Interviewer: The target is a lipase from Actinomycetes: MTIKRGHPHRFAITARDVSFLLDRLTGRHPAWRNAGLIDQSRIAMAGHSIGGSAAVAAMATDPRIRAGIDMDGGVFSPVPAGGLGGRPFMLLGAQESRPGQTGTGEASWDPNWQRLDGWKRWITLDDSNHFTFTDWPTMSDQLGLPPLSPLPGARSVDLTRRYVGAFFDQHLKGVPQPLLDGPSPEAPEVRFHHP

The starting nanobody, numbered sequentially along its chain, is: QVQLVETGGGLVQAGGSLRLSCVASGGTSSIILMGWFRQAPGKERDFVAGIFRGDGFTYYQDSVKGRFTISRDNAKNTVYLQMNSLKPEDTAVYYCKAQSAGGFTGSDEGVVWGRGTLVTVSS

A model of the two together, with the target as the first chain:
Amino acid sequence: MTIKRGHPHRFAITARDVSFLLDRLTGRHPAWRNAGLIDQSRIAMAGHSIGGSAAVAAMATDPRIRAGIDMDGGVFSPVPAGGLGGRPFMLLGAQESRPGQTGTGEASWDPNWQRLDGWKRWITLDDSNHFTFTDWPTMSDQLGLPPLSPLPGARSVDLTRRYVGAFFDQHLKGVPQPLLDGPSPEAPEVRFHHP
Amino acid sequence: QVQLVETGGGLVQAGGSLRLSCVASGGTSSIILMGWFRQAPGKERDFVAGIFRGDGFTYYQDSVKGRFTISRDNAKNTVYLQMNSLKPEDTAVYYCKAQSAGGFTGSDEGVVWGRGTLVTVSS
Repeated sequence: MTIKRGHPHRFAITARDVSFLLDRLTGRHPAWRNAGLIDQSRIAMAGHSIGGSAAVAAMATDPRIRAGIDMDGGVFSPVPAGGLGGRPFMLLGAQESRPGQTGTGEASWDPNWQRLDGWKRWITLDDSNHFTFTDWPTMSDQLGLPPLSPLPGARSVDLTRRYVGAFFDQHLKGVPQPLLDGPSPEAPEVRFHHP
Repeated sequence: QVQLVETGGGLVQAGGSLRLSCVASGGTSSIILMGWFRQAPGKERDFVAGIFRGDGFTYYQDSVKGRFTISRDNAKNTVYLQMNSLKPEDTAVYYCKAQSAGGFTGSDEGVVWGRGTLVTVSS
């Protein structure tokens, strides 16, 4: 099943909904009795497909969100010309989501990459496709169905967890992560782009 | 209204150091994020360093990491940029930026810029 980007039937949480939730969880009179367990210094947003667009949109309007990841999603609320306040952002894409290959409009990655004004990475996974960033390839492999991509589901989950985890460790916890600085022999599928 | 005033710019030789200050005034309790940006002649404004007002967490552009340090003094509503090991390519007008979250729903009107302070690094 294919999910289109930029849907007219959008049911995903909007940027205003994210800010509303943060207001209700971090204000003087929080709506949740255990809101005191929330570490307000460690709020980041990552999303796949249209959820990646939501991460950009939420960061654009809410400085409480400290870092973001877009996993193979068009940016349908483009990064503002003034950027994201220098906050870190990572584009993590399928094989075809390379510089010059994500379309020609404002939702494509090339113009949005130029507007990202802080620490940024554009990383793609060889032998992957849009569905690589879901559980679908792993479930398909476990059921014995034809592979959804040349990259095995278990491998794609491992790589995604490693790079997303490294991103959060570096940008929310301040722990340097050499994995994000360039290619690794242990992850030859991961390609860094510098457009 | 929040107002930002930068000081500390000047002329310095390569390898030298400068410390910039940004004093915020007005409704400063709503500020969540402050940062330094710079604009070299003929170039777009580039991010340099940022700091969160609440917990003091800092983040940097790769080109300045290890050489520049952003810090704060909340009692004085001031953010500093300590610039060490300066290079000619650090020559720019340095701007302070403050950013607040909006009210009940998100808002972009909480962004304020200072007027800038010139840093010139001679070879």

Designer: However plausible they seem, all structures and binding effects here are computed, not measured.

Interviewer: If Asp55Glu goes into the binder, is the complex more or less stable?

Designer: Less stable, by prediction. Asp55, in CDR2, forms a salt bridge with the target's Arg66. Glutamate keeps the charge but reaches one carbon farther, and the design has no reliable pose. The pairing probably depends on length as well as charge. The starting nanobody remains our template, the best design so far.

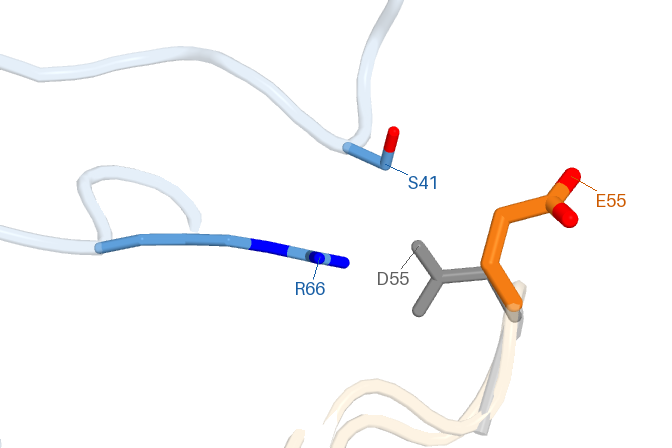
Asp55Glu overlaid on the template's pose, with the old side chain gray, the new one orange and target residues Ser41 and Arg66 blue. In every panel, a dashed line is a polar contact in that particular model; only those that persist from model to model count as bonds in the text.

Interviewer: How would you characterise binding with Phe52Val?

Designer: Predicted binding is impaired. The binder's Phe52, also in CDR2, rests against the target's Arg66 and Arg87. With valine, the model cannot place the binder with confidence. A small branched side chain presumably cannot replace the broad surface a ring offers arginines. Phe52 stays.

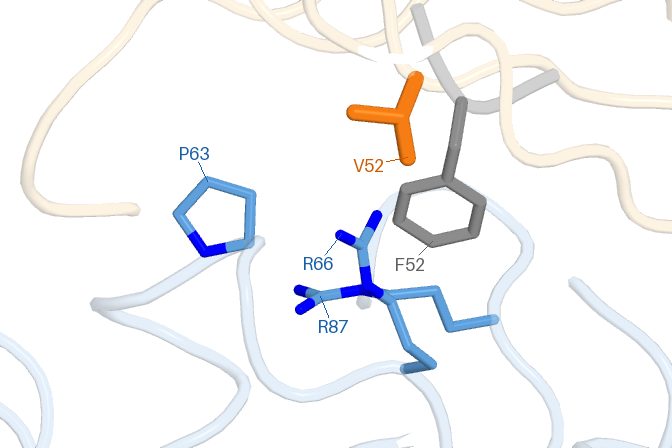
Phe52Val beside the target's Pro63, Arg66 and Arg87.

Interviewer: How does binding shift, if at all, with Phe52Tyr?

Designer: It shifts upward in the prediction. The ring still touches the target's Arg66, trades Arg87 for Pro63, and gains a hydrogen bond to the Pro63 backbone. Elsewhere, the binder's Thr105 meets the target's Ala12, and its Leu33 leaves Arg87. The likely benefit is a hydroxyl anchor added without sacrificing the ring. Tyr52 enters the template.

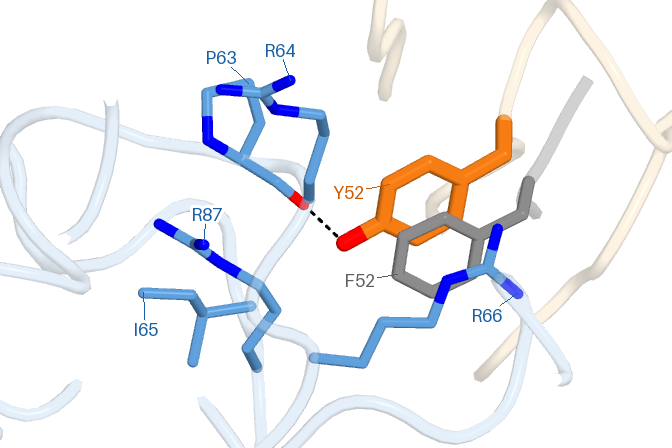
Phe52Tyr with target residues Pro63 through Arg66, and Arg87.

Interviewer: Is the Leu33Tyr design a stronger or weaker binder than the template?

Designer: A stronger one, as modelled. Leu33, in CDR1, touches only the target's Pro63. Tyrosine keeps that contact and reaches the target's Gly85, lying against it and hydrogen bonding to its backbone. Glycine leaves the backbone accessible, which may suit a long ring with a polar tip.

Other binder residues adjust. Tyr59 moves its backbone hydrogen bond from Gly85 to Arg66 and picks up Pro88, Phe37 swaps Gly85 for Gly82, and Thr105 loses Ala12. Tyr33 is carried forward.

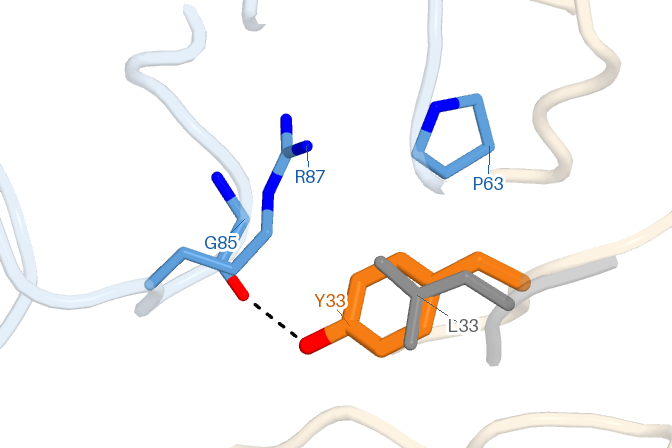
Leu33Tyr near the target's Pro63, Gly85 and Arg87.

Interviewer: Is Tyr59Phe harmful or helpful?

Designer: Very harmful, the prediction suggests. Tyr59, in CDR2, lies along the target's Gly86, Arg87 and Pro88 and hydrogen bonds to the Arg66 backbone. Phenylalanine lacks only the hydroxyl, yet no dependable pose emerges. That points to the hydrogen bond as an important anchor, so Tyr59 stays.

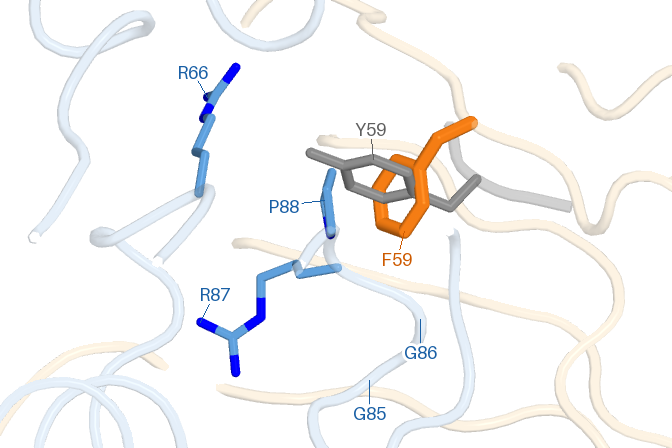
Tyr59Phe with the target's Arg66 and Gly85 through Pro88.

Interviewer: Which direction does binding move with Tyr52Leu?

Designer: Sharply downward, as computed. The template's Tyr52 contacts the target's Pro63 and Arg66 and bonds to the Pro63 backbone, whereas leucine leaves the binder's placement uncertain. It is hydrophobic but has neither a flat face nor a hydroxyl, and both probably count. The template is unchanged.

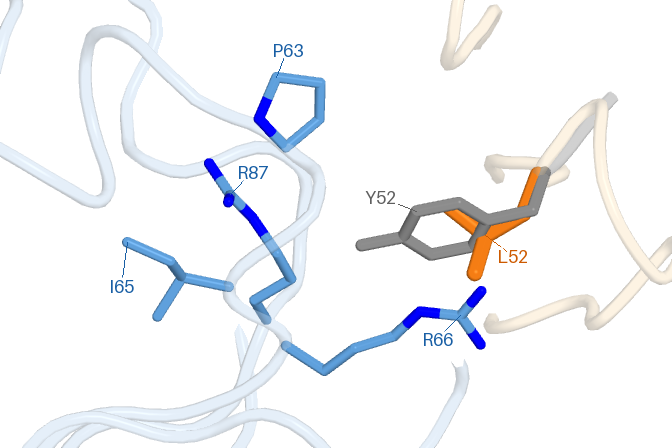
Tyr52Leu overlaid on the template's pose, near the target's Pro63, Ile65, Arg66 and Arg87.

Interviewer: Would Tyr52Trp make the complex more or less stable?

Designer: Much less stable, according to the model, and without a trustworthy pose. Tryptophan is aromatic and can donate a hydrogen bond, but it is wider and its donor sits elsewhere. It may not fit where tyrosine meets the target's Pro63 and Arg66. Tyr52 is retained.

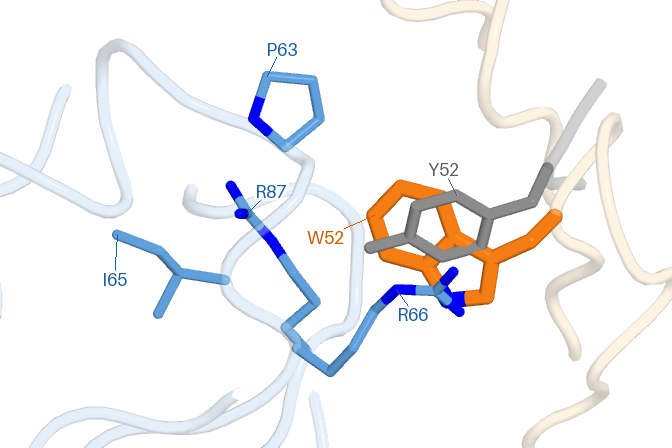
Tyr52Trp beside the target's Pro63, Ile65, Arg66 and Arg87.

Interviewer: How would you describe the effect of Lys97Arg?

Designer: Improved binding is predicted. At the base of CDR3, lysine only grazes the target's Gly82, and arginine only grazes Gly85, so direct contacts do not explain it. The whole pose shifts, though. The binder's Phe57 gains His171, Tyr33 trades Pro63 for Arg87, Phe37 returns from Gly82 to Gly85, and Tyr59 leaves Gly86. The benefit may come from this reseating. Arg97 joins the template.

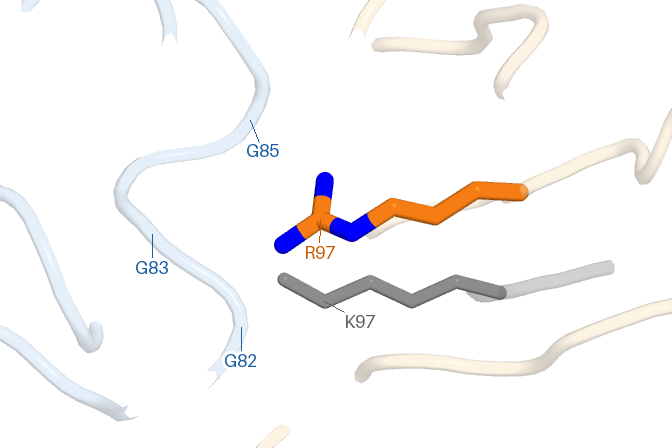
Lys97Arg with the target's Gly82, Gly83 and Gly85.

Interviewer: Can you tell me whether binding shifts with Ile32Val?

Designer: It is not expected to shift appreciably. Ile32, in CDR1, touches the target's Pro63 and Arg64. Valine, one carbon smaller, keeps Pro63 but loses Arg64, which suggests the latter contact adds little. With no clear gain, the template keeps Ile32.

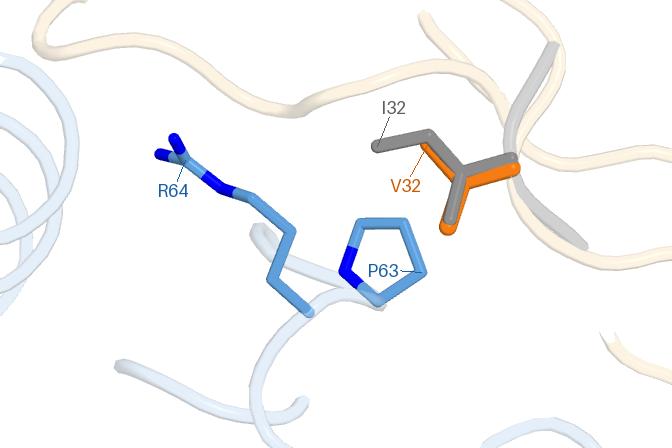
Ile32Val next to the target's Pro63 and Arg64.

Interviewer: Does Tyr33Asp give a stronger binder or a weaker one?

Designer: A far weaker one, by prediction. The binder's Tyr33 now sits against the target's Gly85 and Arg87 and bonds to the Gly85 backbone. Aspartate yields no convincing pose. A negative charge might seem suited to Arg87, but this side chain is probably too short and polar to replace the ring. Tyr33 stays.

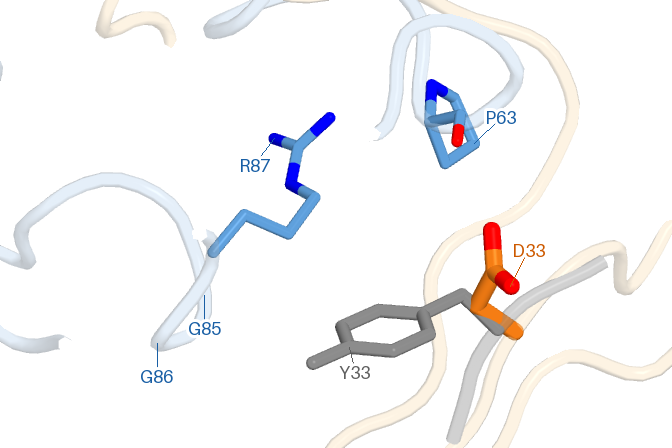
Tyr33Asp overlaid on the template's pose, near the target's Pro63 and Gly85 through Arg87.

Interviewer: Does Tyr33Val help or harm?

Designer: It does considerable harm in the model. Valine merely brushes the target's Pro63, losing tyrosine's hydrogen bond and its contacts with Gly85 and Arg87. The binder's Tyr59 switches its bond from Arg66 back to Gly85 and regains Gly86, while Phe57 loses His171 and Gly174. Reach at position 33 seems to support the wider interface, so the mutation is dropped.

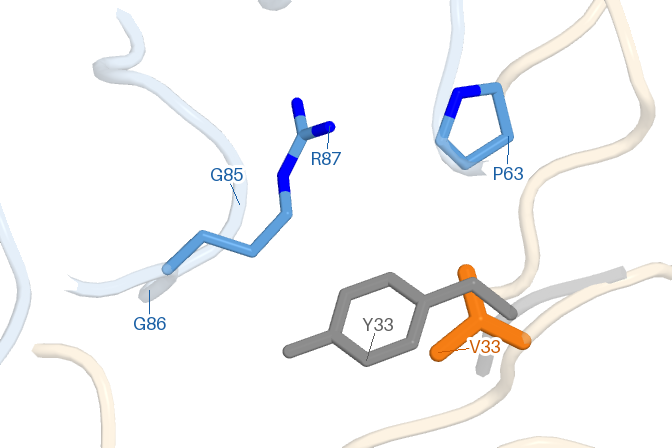
Tyr33Val with the target's Pro63 and Gly85 through Arg87.

Interviewer: Which way does binding go with Tyr59Glu?

Designer: Steeply downward, the prediction says. In this template, Tyr59 hydrogen bonds to the backbone of the target's Arg66 and His171, and contacts Arg87, Pro88 and His171. With glutamate, no pose is credible. It lacks the ring and, when charged, cannot donate a hydrogen bond. Together with the phenylalanine result, this suggests a need for tyrosine's hydroxyl, so Tyr59 remains.

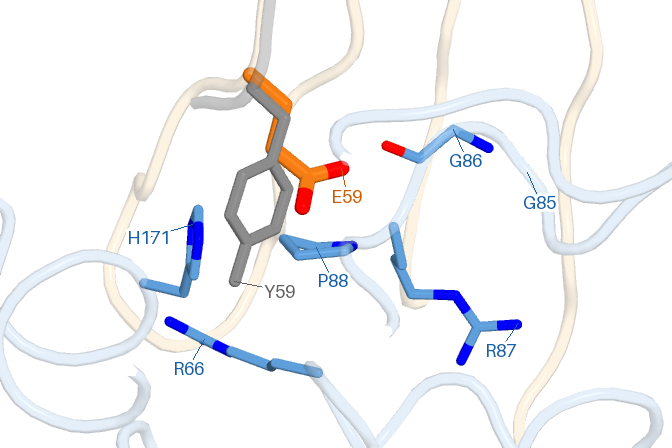
Tyr59Glu overlaid on the template's pose, near the target's Arg66, Arg87, Pro88 and His171.

Interviewer: With Arg97 now in the template, does Tyr52Leu make the complex more or less stable?

Designer: Far less stable, as computed, and again the binder cannot be placed reliably. Tyr52 still holds the target's Pro63 and Arg66 after the pose shift, and the contacts gained elsewhere apparently cannot compensate for losing it. The template keeps tyrosine.

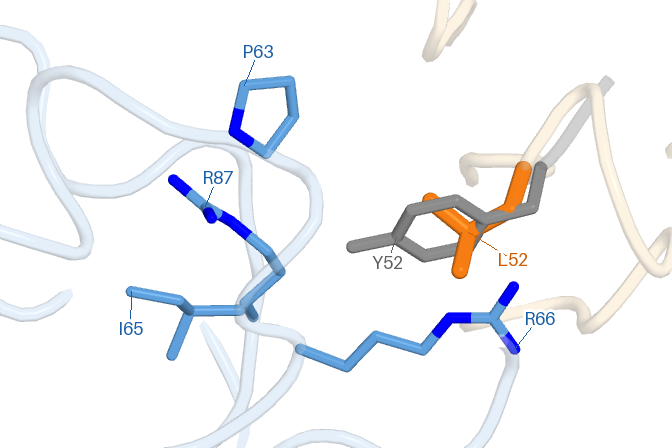
Tyr52Leu overlaid on the Arg97 template's pose, beside the target's Pro63, Ile65, Arg66 and Arg87.

Interviewer: How would you characterise the outcome of Gly102Lys?

Designer: Predicted binding is essentially unchanged. Gly102, in CDR3, skims the target's Thr61, Asp62 and Pro63. Lysine instead lightly touches Asp23, and the binder's Ala101 gains a contact with Arg64. No salt bridge appears despite the nearby acids, perhaps because the lysine stays mostly in solvent. Gly102 is kept.

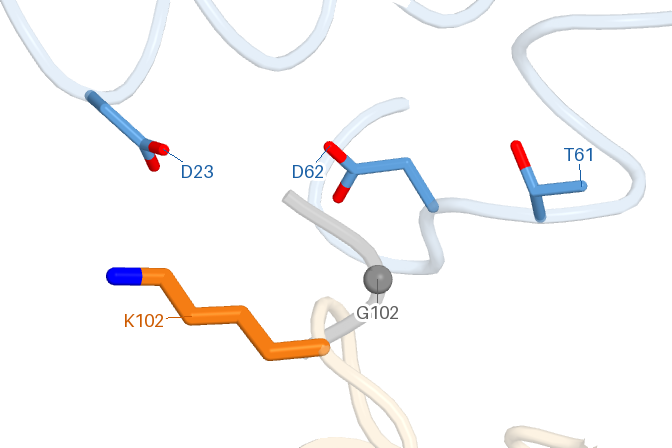
Gly102Lys near the target's Asp23, Thr61 and Asp62.

Interviewer: How does binding shift, if at all, with Tyr52Asp?

Designer: It shifts far downward in the prediction. Tyrosine's contacts with the target's Pro63 and Arg66 and its backbone bond give way to an unresolved pose. Aspartate could in principle attract Arg66, but charge seems a poor substitute for the ring and hydroxyl. Tyr52 stays.

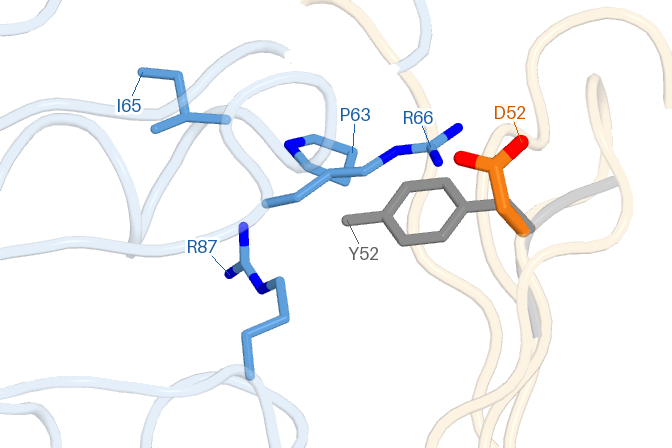
Tyr52Asp overlaid on the template's pose, near the target's Pro63, Ile65, Arg66 and Arg87.

Interviewer: Which design is best overall?

Designer: The one combining Phe52Tyr, Leu33Tyr and Lys97Arg. It has a confidently modelled interface and is predicted to bind far better than the start.

Its sequence is: QVQLVETGGGLVQAGGSLRLSCVASGGTSSIIYMGWFRQAPGKERDFVAGIYRGDGFTYYQDSVKGRFTISRDNAKNTVYLQMNSLKPEDTAVYYCRAQSAGGFTGSDEGVVWGRGTLVTVSS

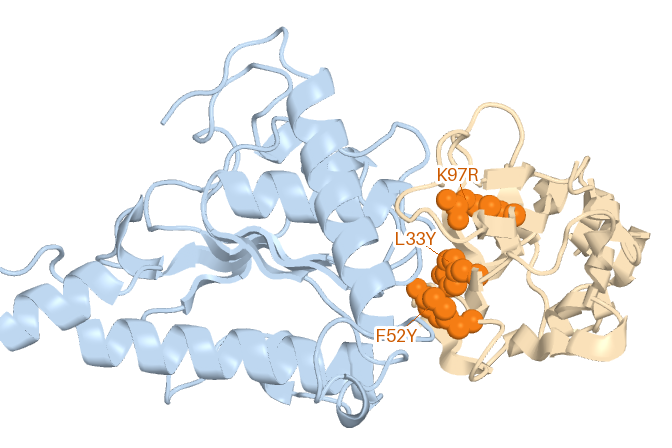
The final complex, with the target pale blue, the binder pale orange and side chains that differ from the start as orange spheres.

Interviewer: What does this target want from a binder?

Designer: The predictions favor tyrosines that lie against its loops and hydrogen bond to its backbone: binder position 33 to Gly85, 52 to Pro63, and 59 to Arg66 and His171. They also favor aspartate over glutamate at 55, facing Arg66, and arginine over lysine at 97, probably for an indirect effect on the pose.

Around these, the binder's Phe37 and Phe47 meet Gly85, Phe57 covers His171 through Gly174, Gln99 bonds to the Ala60 backbone, and Phe104 rests on Phe20, though none is tested by mutation. Position 32 tolerates valine and 102 tolerates lysine, without gain.

The predictions argue against shrinking the three tyrosines, removing their hydroxyls, enlarging position 52 to tryptophan, or replacing any of them with an acid just because target arginines are close.